The target is a bacterial uracil-DNA glycosylase-like domain-containing protein.

Target sequence: MNIRTELENTVGVQPRIQLNDVDLNPAHIRAILINEVVPADPHQDFYGSREADYLTTTFALFREAGLPVTTIQDLLDAGIYITNAVKIPKTESTVENSAIDVSLPYLKKELSLFPQLKAILLMGDVAKKAFNKITKQTIKKNIVPAISTYKLRNSELYYGDIRVFPSYIMTGKNILIEKSKFAMAAEDIQQMLKLIQD

Starting binder sequence: MPEPTLEELARRYKAFKRAFDAALDTGDEDLLSPFSDEEELRLDKFSDRYVSAGDEPVLEFMASISDDEVDAILQ

Backbone model:
């Protein structure tokens, strides 16, 4: 399955929507990581170039969590699909809620593709907001309460049988400098890996 | 009460980060007492959108905030 092709065929083609051009087997995916927003340059996204900005910090976190990754295929082989909640690049004129709402049908479809899904990890506030908008539509309630990520991380949250991991942004340039957030984000990935490997 | 500006959030966040790191290092959660749960949530959102994301204008402003300004907030 190619994810971009599947989403274009089932949701539609829209201008400026950036979708993941990636081949995978949906039956092998056990976790989804939801980042906040696609980068302005698609080559810097997770499935762009091998040296993409989004991979540099994300791979550092996965290695700290105990998964030795060097390519995005290594994550897919471990059963991990990474995507962005907002599929339109941020600009000075961007209204966050409108960008989320335009993107939401695509994200909702992505969450439905994986019959073996065990975990969803939310990388920052925009990802938590988008996820709650989806759960409000499907089960009529928000899953992620409005409290700081530091306090949320110790809660066991569920969307049906799927474990939800509220965590920090992992693609920001400064995450490597923010040592306490880096350590906590790596711990959250480690707990997710333990869940999906068992 | 009035909504904080980005500059006010940046000042509060820089102070919060120092107190947070100190609380983690010492186990003394009293160091976070200047910050309510509501403010911690605001600062968490601010950090995601501006600091961790690498927003250069906000980062440059935060670099200009002196230790004396931070100390005054934590008093």
């Amino acid at each position: 399955m190619n994810i971009r092709t599947e989403l274009e065929n089932t949701v539609g083609v829209q201008p400026r929507i950036q979708l993941n051009d990636v081949d995978l087997n949906p039956a092998h995916i056990r976790a989804i990581l939801i980042n906040e927003v696609v980068p302005a340059d698609p080559h810097q996204d997770f499935y762009g170039s091998r040296e993409a900005d989004y991979l540099t910090t994300t791979f550092a976190l996965f290695r700290e969590a105990g998964l030795p990754v060097t390519t995005i295929q290594d994550l897919l082989d471990a059963g991990i699909y990474i995507t962005n909640a907002v599929k339109i690049p941020k600009t000075e004129s961007t209204v966050e809620n409108s960008a989320i709402d335009v993107s939401l049908p695509y994200l909702k479809k992505e969450l439905s593709l994986f019959p073996q899904l065990k975990a969803i990890l939310l990388m920052g506030d925009v990802a938590k907001k988008a996820f709650n908008k989806i759960t409000k539509q499907t089960i009529k309630k928000n899953i992620v309460p409005a409290i700081s990520t530091y306090k949320l991380r110790n809660s066991e949250l569920y969307y049906g049988d799927i474990r939800v991991f509220p965590s920090y942004i992992m693609t920001g340039k400064n995450i490597l400098i923010e040592k306490s957030k880096f350590a906590m984000a790596a711990e959250d990935i480690q707990q997710m890996l333990k869940l999906i490997q068992d | 009460m009035p909504e904080p500006t980005l500059e006010e959030l940046a000042r509060r966040y820089k102070a919060f980060k120092r107190a947070f790191d100190a609380a983690l290092d010492t186990g003394d959660e009293d160091l976070l007492s200047p910050f309510s749960d509501e403010e911690e949530l605001r600062l968490d959102k601010f950090s995601d959108r501006y600091v961790s994301a690498g927003d250069e204008p906000v980062l440059e402003f935060m670099a200009s905030i002196s230790d004396d300004e931070v100390d005054a907030i934590l008093q």

Every complex described here is a computed model, and every binding outcome is a prediction drawn from those models rather than a measurement.

## Variant 1: position 48

The binder swap p.Asp48Trp is predicted to be severely damaging relative to the starting design, our first baseline. Asp48, on helix 3, hydrogen bonds to the backbone of target Asp125 and rests against Ile169, although it also lies near the like charge of target Glu36. With tryptophan, the binder has no reliable modeled position. Losing the hydrogen bond and adding a large ring probably outweigh any relief from repulsion.

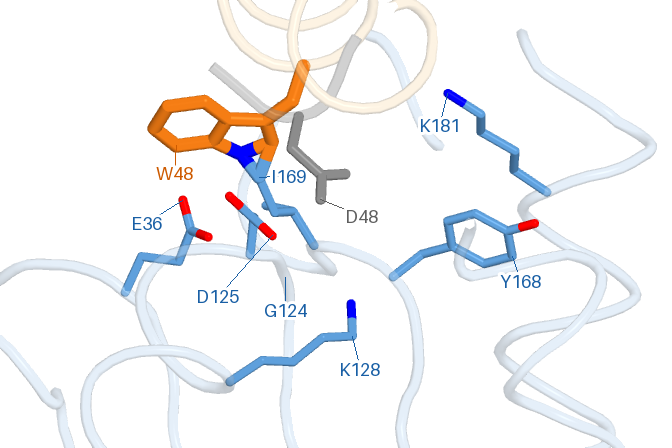
The p.Asp48Trp site, with the old side chain in gray, the new one in orange, and target residues including Glu36, Asp125 and Ile169 in blue. Here and below, any dashes link polar atoms that lie close in one sampled model; a bond that most other predictions lack is treated as absent in the text.

## Variant 2: position 37

Earlier in helix 3, p.Asp37Met is also predicted to be very damaging. Binder Asp37 forms a salt bridge with target Lys151, which neutral methionine cannot replace. The variant's placement is uncertain, so the importance of that charge pair is an inference from the baseline.

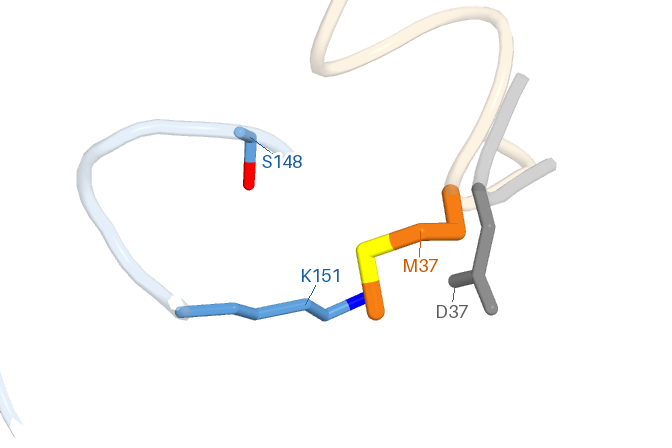
The p.Asp37Met variant laid onto the baseline pose, beside target Ser148 and Lys151.

## Variant 3: position 20

On helix 1, p.Phe20Leu is predicted to be advantageous, and it becomes the baseline. The phenylalanine lies against target Tyr150, Ser180 and Met184, whereas leucine keeps only Tyr150. Binder Leu24 also loses touch with Tyr150, and binder Arg49 loses its salt bridges to target Glu96 and Asp125. These losses do not explain the gain, though a smaller, more adaptable hydrophobic side chain may sit more comfortably here.

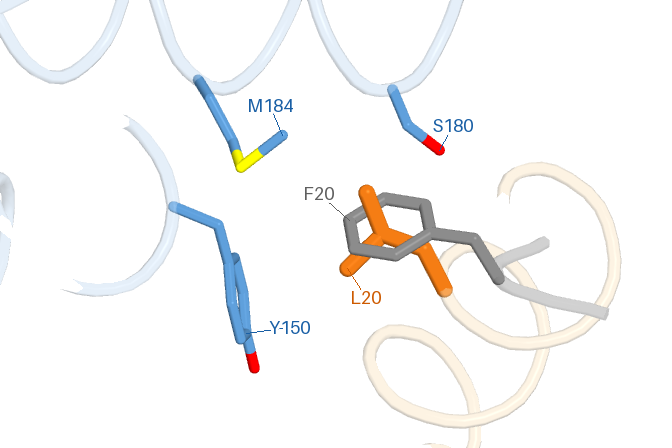
The p.Phe20Leu swap with target Tyr150, Ser180 and Met184.

## Variant 4: positions 13, 17 and 44

Together, p.Tyr13Asn, p.Lys17Arg and p.Asp44Val are predicted to be strongly damaging. On baseline helix 1, Tyr13 hydrogen bonds to target Glu178 and Lys181, and binder Lys17 leans against Glu178. On helix 3, Asp44 meets target Ser148 and hydrogen bonds to the backbone and side chain of Thr149. The variant yields no dependable complex. Asparagine may lack tyrosine's reach, and valine's side chain cannot hydrogen bond, but the effects cannot be separated here.

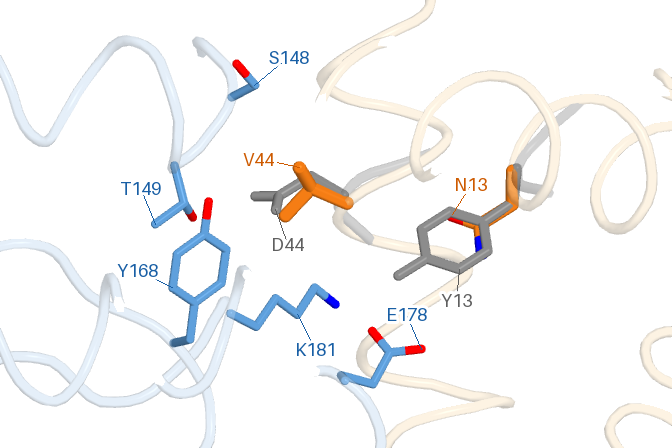
The p.Asp44Val and p.Tyr13Asn swaps laid onto the baseline pose, with target Ser148, Thr149, Glu178 and Lys181.

## Variant 5: position 59

The helix 4 swap p.Leu59Phe is predicted to be tolerated, with essentially no change. Either side chain lies against target Asn174, so the ring appears to fit without finding a new partner. The baseline keeps leucine.

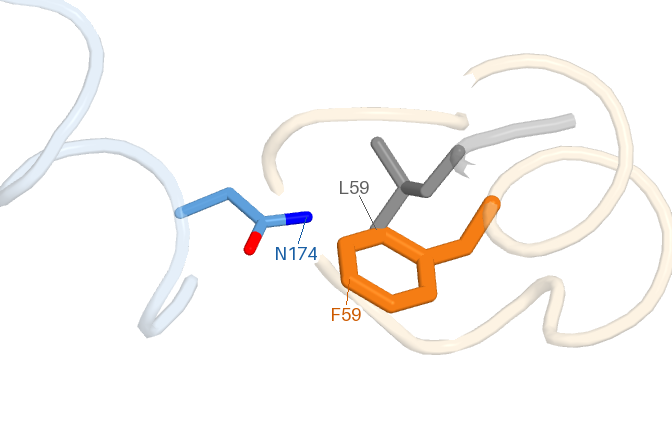
The p.Leu59Phe swap next to target Asn174.

## Variant 6: position 48

With p.Asp48Phe, the predicted effect is severely damaging. Phenylalanine cannot reproduce the aspartate's hydrogen bond to the backbone of target Asp125, and the binder no longer docks convincingly. As with tryptophan, the nearby target Ile169 does not seem enough to make this a site for an aromatic ring.

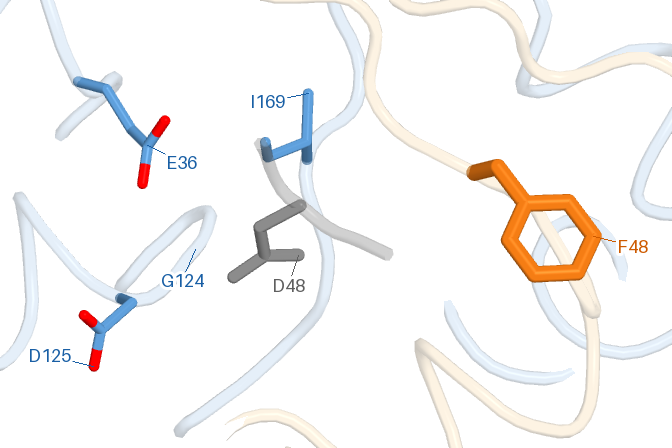
The p.Asp48Phe variant superposed on the baseline pose, among target Glu36, Gly124, Asp125 and Ile169.

## Variant 7: position 54

In the loop between helices 3 and 4, p.Gly54Leu is predicted to be highly damaging. Gly54 only grazes target Lys173 and Asn174, and the variant cannot be placed reliably, so contacts say little. Glycine allows backbone angles that other residues resist, and leucine may strain the loop or crowd the target.

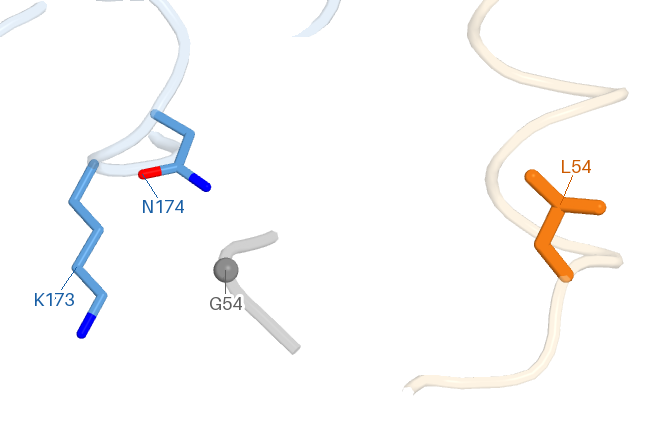
The p.Gly54Leu variant laid onto the baseline pose, near target Lys173 and Asn174.

## Variant 8: position 40

Reversing a helix 3 charge with p.Glu40Arg is predicted to be very damaging. Glu40 hydrogen bonds to target Ser148 and forms a salt bridge with Lys151. Arginine would bring a positive charge up to that lysine, a plausible reason why no trustworthy complex emerges.

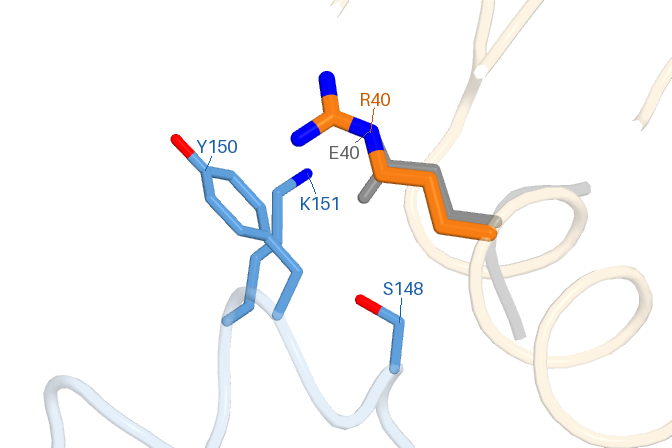
The p.Glu40Arg variant overlaid on the baseline pose, with target Ser148, Tyr150 and Lys151.

## Variant 9: positions 41, 47 and 49

The helix 3 combination of p.Leu41Val, p.Ser47Asn and p.Arg49Phe is predicted to be strongly damaging. Leu41 covers target Ala146 and Ile147, but the shorter valine reaches only Ile147, and binder Asp44 sits less snugly against target Thr149. Asn47 preserves the serine's hydrogen bond to target Lys181, while position 49 merely brushes target Lys90 before and after. Looser packing may contribute, though no single swap can be blamed.

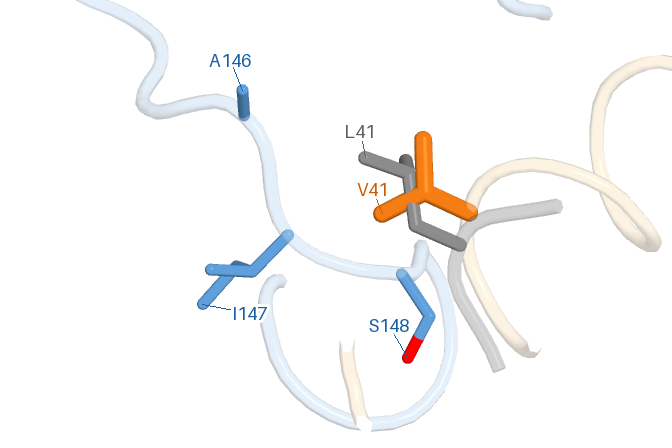
The p.Leu41Val swap facing target Ala146, Ile147 and Ser148.

## Variant 10: position 56

On helix 4, p.Glu56Trp is predicted to be advantageous and joins Leu20 in the baseline. Neither glutamate nor tryptophan makes a persistent contact with the target, so the interface offers no direct explanation. An effect on the binder's own fold or charge is possible.

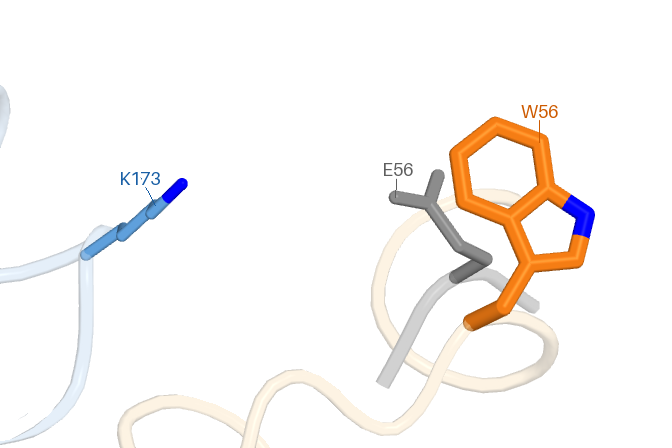
The p.Glu56Trp swap, shown with target Lys173.

## Variant 11: positions 24, 29 and 51

Combining p.Leu24Tyr, p.Glu29Pro and p.Val51Leu is predicted to be advantageous, and all three swaps carry forward. On helix 1, Leu24 touches target Ser180 and Met184. Tyrosine keeps these, extends to Ala183 and Glu187, and hydrogen bonds to Glu187. A ring with a polar tip seems well suited to this partly hydrophobic, partly charged stretch of target helix.

The other swaps give up hydrogen bonds. Glu29 on helix 2 bonds to target Tyr150, which proline only skims. On helix 3, the backbone of Val51 bonds to target Asn174, whereas Leu51 makes just glancing contact with Asn174 and Glu178.

Elsewhere, binder Tyr13 settles against target Glu178, and binder Leu20 against Lys181 and Met184. Binder Asp44, Asp48 and Arg49 lose packing with target Thr149, Gly124 and Thr94, respectively. Better seating of helix 1 is a reasonable reading, but the gain belongs to the swaps as a set.

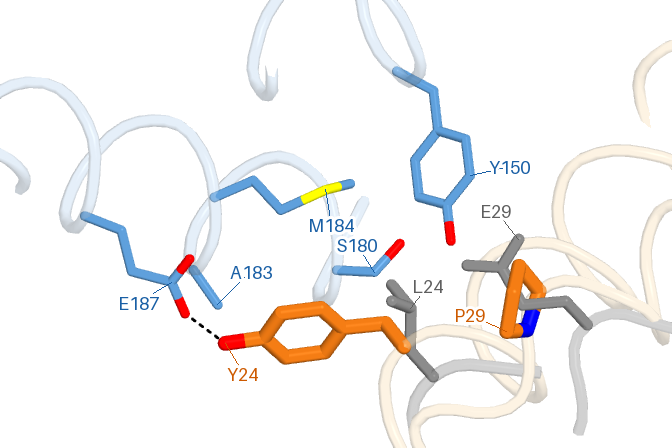
The p.Leu24Tyr and p.Glu29Pro swaps with target Tyr150, Ser180, Ala183, Met184 and Glu187.

## Variant 12: position 17

On its own, p.Lys17Arg is predicted to be tolerated, about level with the baseline, and is not retained. Lysine lies along target Glu178 and hydrogen bonds to the backbone of Ile177. Arginine stays against Glu178 and exchanges that hydrogen bond for a salt bridge to the glutamate, apparently an even trade. This points toward the swaps at 13 or 44 as the trouble in variant 4, although the baseline has since changed.

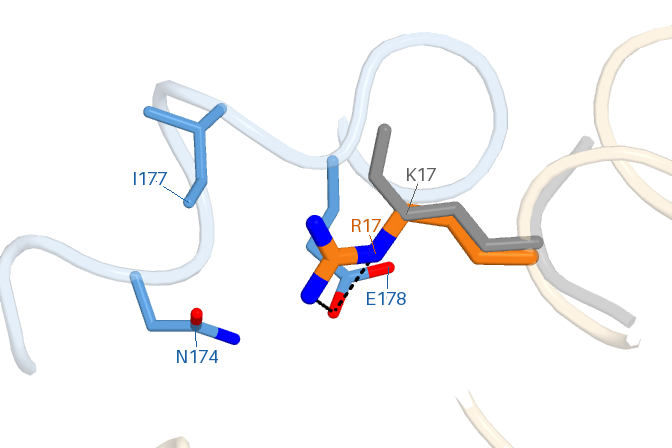
The p.Lys17Arg swap beside target Asn174, Ile177 and Glu178.

## Variant 13: positions 20, 21 and 44

The variant carrying p.Leu20Tyr, p.Asp21Tyr and p.Asp44Asn is predicted to be severely damaging. In the baseline, Leu20 nestles among target Tyr150, Lys181 and Met184. Binder Asp21 hydrogen bonds to the backbone and side chain of target Ser180, as binder Asp44 does with Thr149. The variant has no well-defined placement. The tyrosines may overcrowd helix 1's face, and replacing the carboxylates may disrupt those bonds, but each swap's share is unknown.

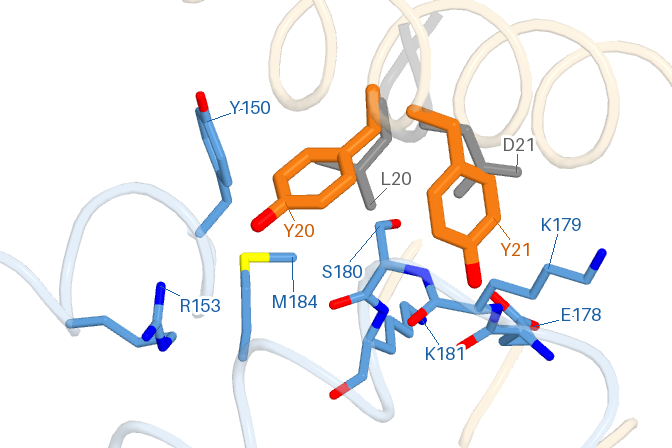
The p.Leu20Tyr and p.Asp21Tyr swaps laid onto the baseline pose, with target residues including Tyr150, Ser180, Lys181 and Met184.

## Variant 14: position 48

The swap p.Asp48Met is predicted to be highly damaging. Asp48 still meets target Ile169 and the backbone of Asp125 in the baseline, while methionine leaves the docking unresolved. Since a flexible chain fails as the rings do, the likely common cause is replacing a short hydrogen bond acceptor with a larger, mostly nonpolar group.

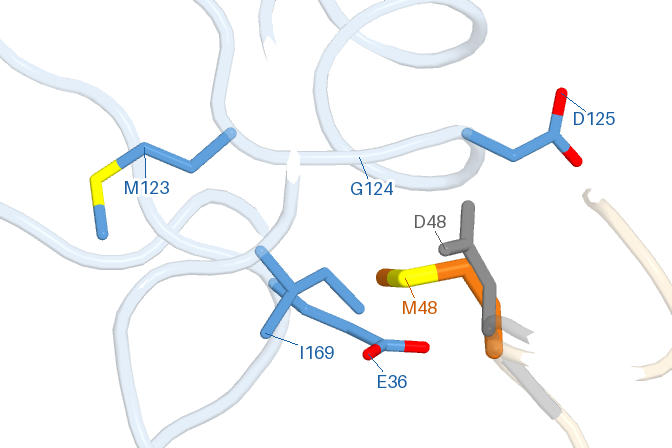
The p.Asp48Met variant superposed on the baseline pose, with target Glu36, Met123, Gly124, Asp125 and Ile169.

## Variant 15: position 20

Shortening a helix 1 side chain with p.Leu20Val is predicted to be damaging. Valine holds on to target Tyr150 but loses Lys181 and Met184. Binder Tyr13 loses its packing against target Glu178, and binder Arg49 loses the salt bridges to Glu96 and Asp125 that are present again in this baseline. Binder Asp44 does regain close contact with target Thr149. Valine probably has too little reach, and its branched shape suits a helix less well.

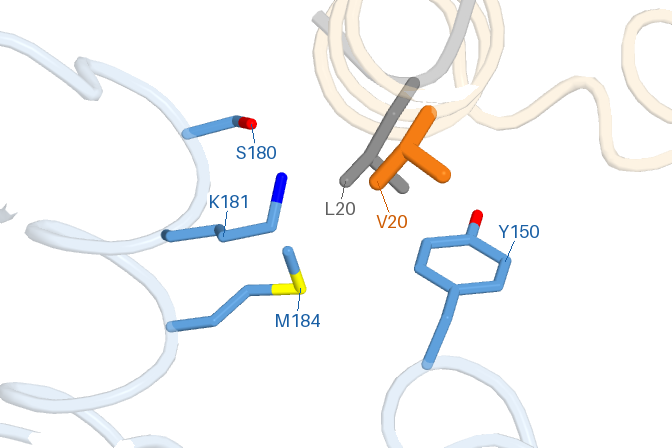
The p.Leu20Val swap among target Tyr150, Ser180, Lys181 and Met184.

## Variant 16: positions 17, 40 and 47

Taken together, p.Lys17Met, p.Glu40Phe and p.Ser47Ala are predicted to be tolerated, with no clear difference, so the baseline stands. Met17 gives up the bond to the backbone of target Ile177 and lies against Glu178 and Lys181. Phe40 replaces the glutamate's hydrogen bond and salt bridge with packing against target Ser148, Tyr150 and Lys151. Ala47 loses the hydrogen bond to target Lys181.

Meanwhile, binder Leu20 gains contact with target Ser180, and binder Leu51 and Ser52 engage target Asn174 through packing and a hydrogen bond, respectively. The new contacts may offset the lost ones. If so, arginine at 40 likely suffers more from its positive charge than from the missing salt bridge.

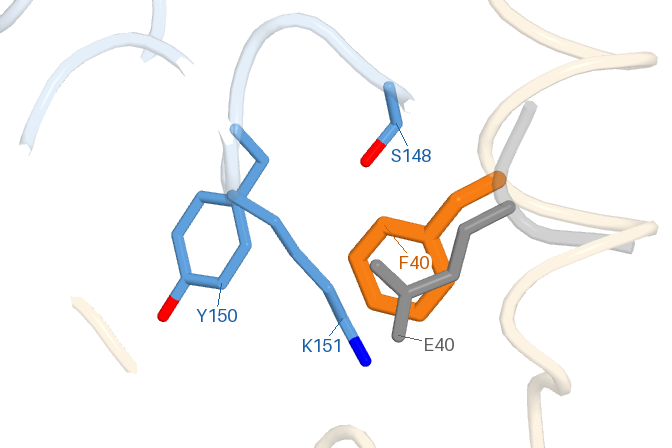
The p.Glu40Phe swap against target Ser148, Tyr150 and Lys151.

## What the predictions favor

The best design overall is variant 11, which carries p.Phe20Leu, p.Leu24Tyr, p.Glu29Pro, p.Val51Leu and p.Glu56Trp and is predicted to be a far better binder than the start.

Final binder sequence: MPEPTLEELARRYKAFKRALDAAYDTGDPDLLSPFSDEEELRLDKFSDRYLSAGDWPVLEFMASISDDEVDAILQ

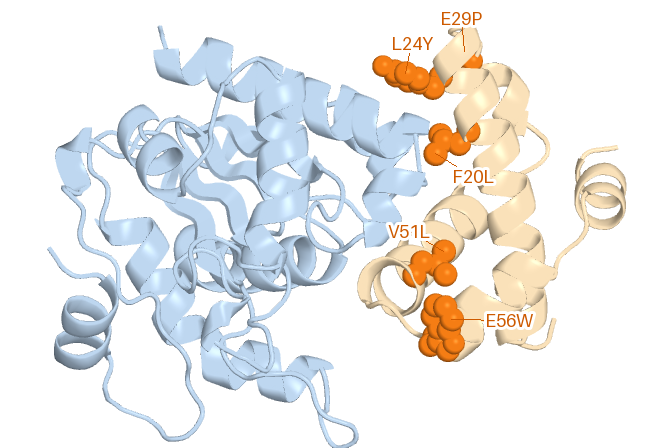
The whole final complex, with the target in pale blue, the binder in pale orange and the side chains that differ from the start as orange spheres.

Binder helices 1 and 3 carry most of the modeled interface. On helix 3, the predictions favor aspartate at 48 for the backbone of target Asp125, and an acid at 37 for target Lys151. Binder Asp44, bonded to Thr149, and Leu41, covering Ala146 and Ile147, also look worth keeping, though both are changed only in combinations. Position 40 takes glutamate, or phenylalanine alongside other swaps.

On helix 1, the predictions favor a medium hydrophobic side chain at 20, with leucine ahead of both phenylalanine and valine. Around it, the best design uses Tyr13 to hydrogen bond to target Glu178 and Lys181, Asp21 to hold target Ser180, and Tyr24 to reach target Met184 and Glu187, with support again coming from grouped swaps. Positions 17 and 59 allow some latitude, and tryptophan at 56 is favored for reasons the contacts do not reveal.

The predictions argue against large nonpolar residues at 48, methionine in place of the acid at 37, a positive charge at 40 facing target Lys151, and a bulky replacement for the loop glycine at 54.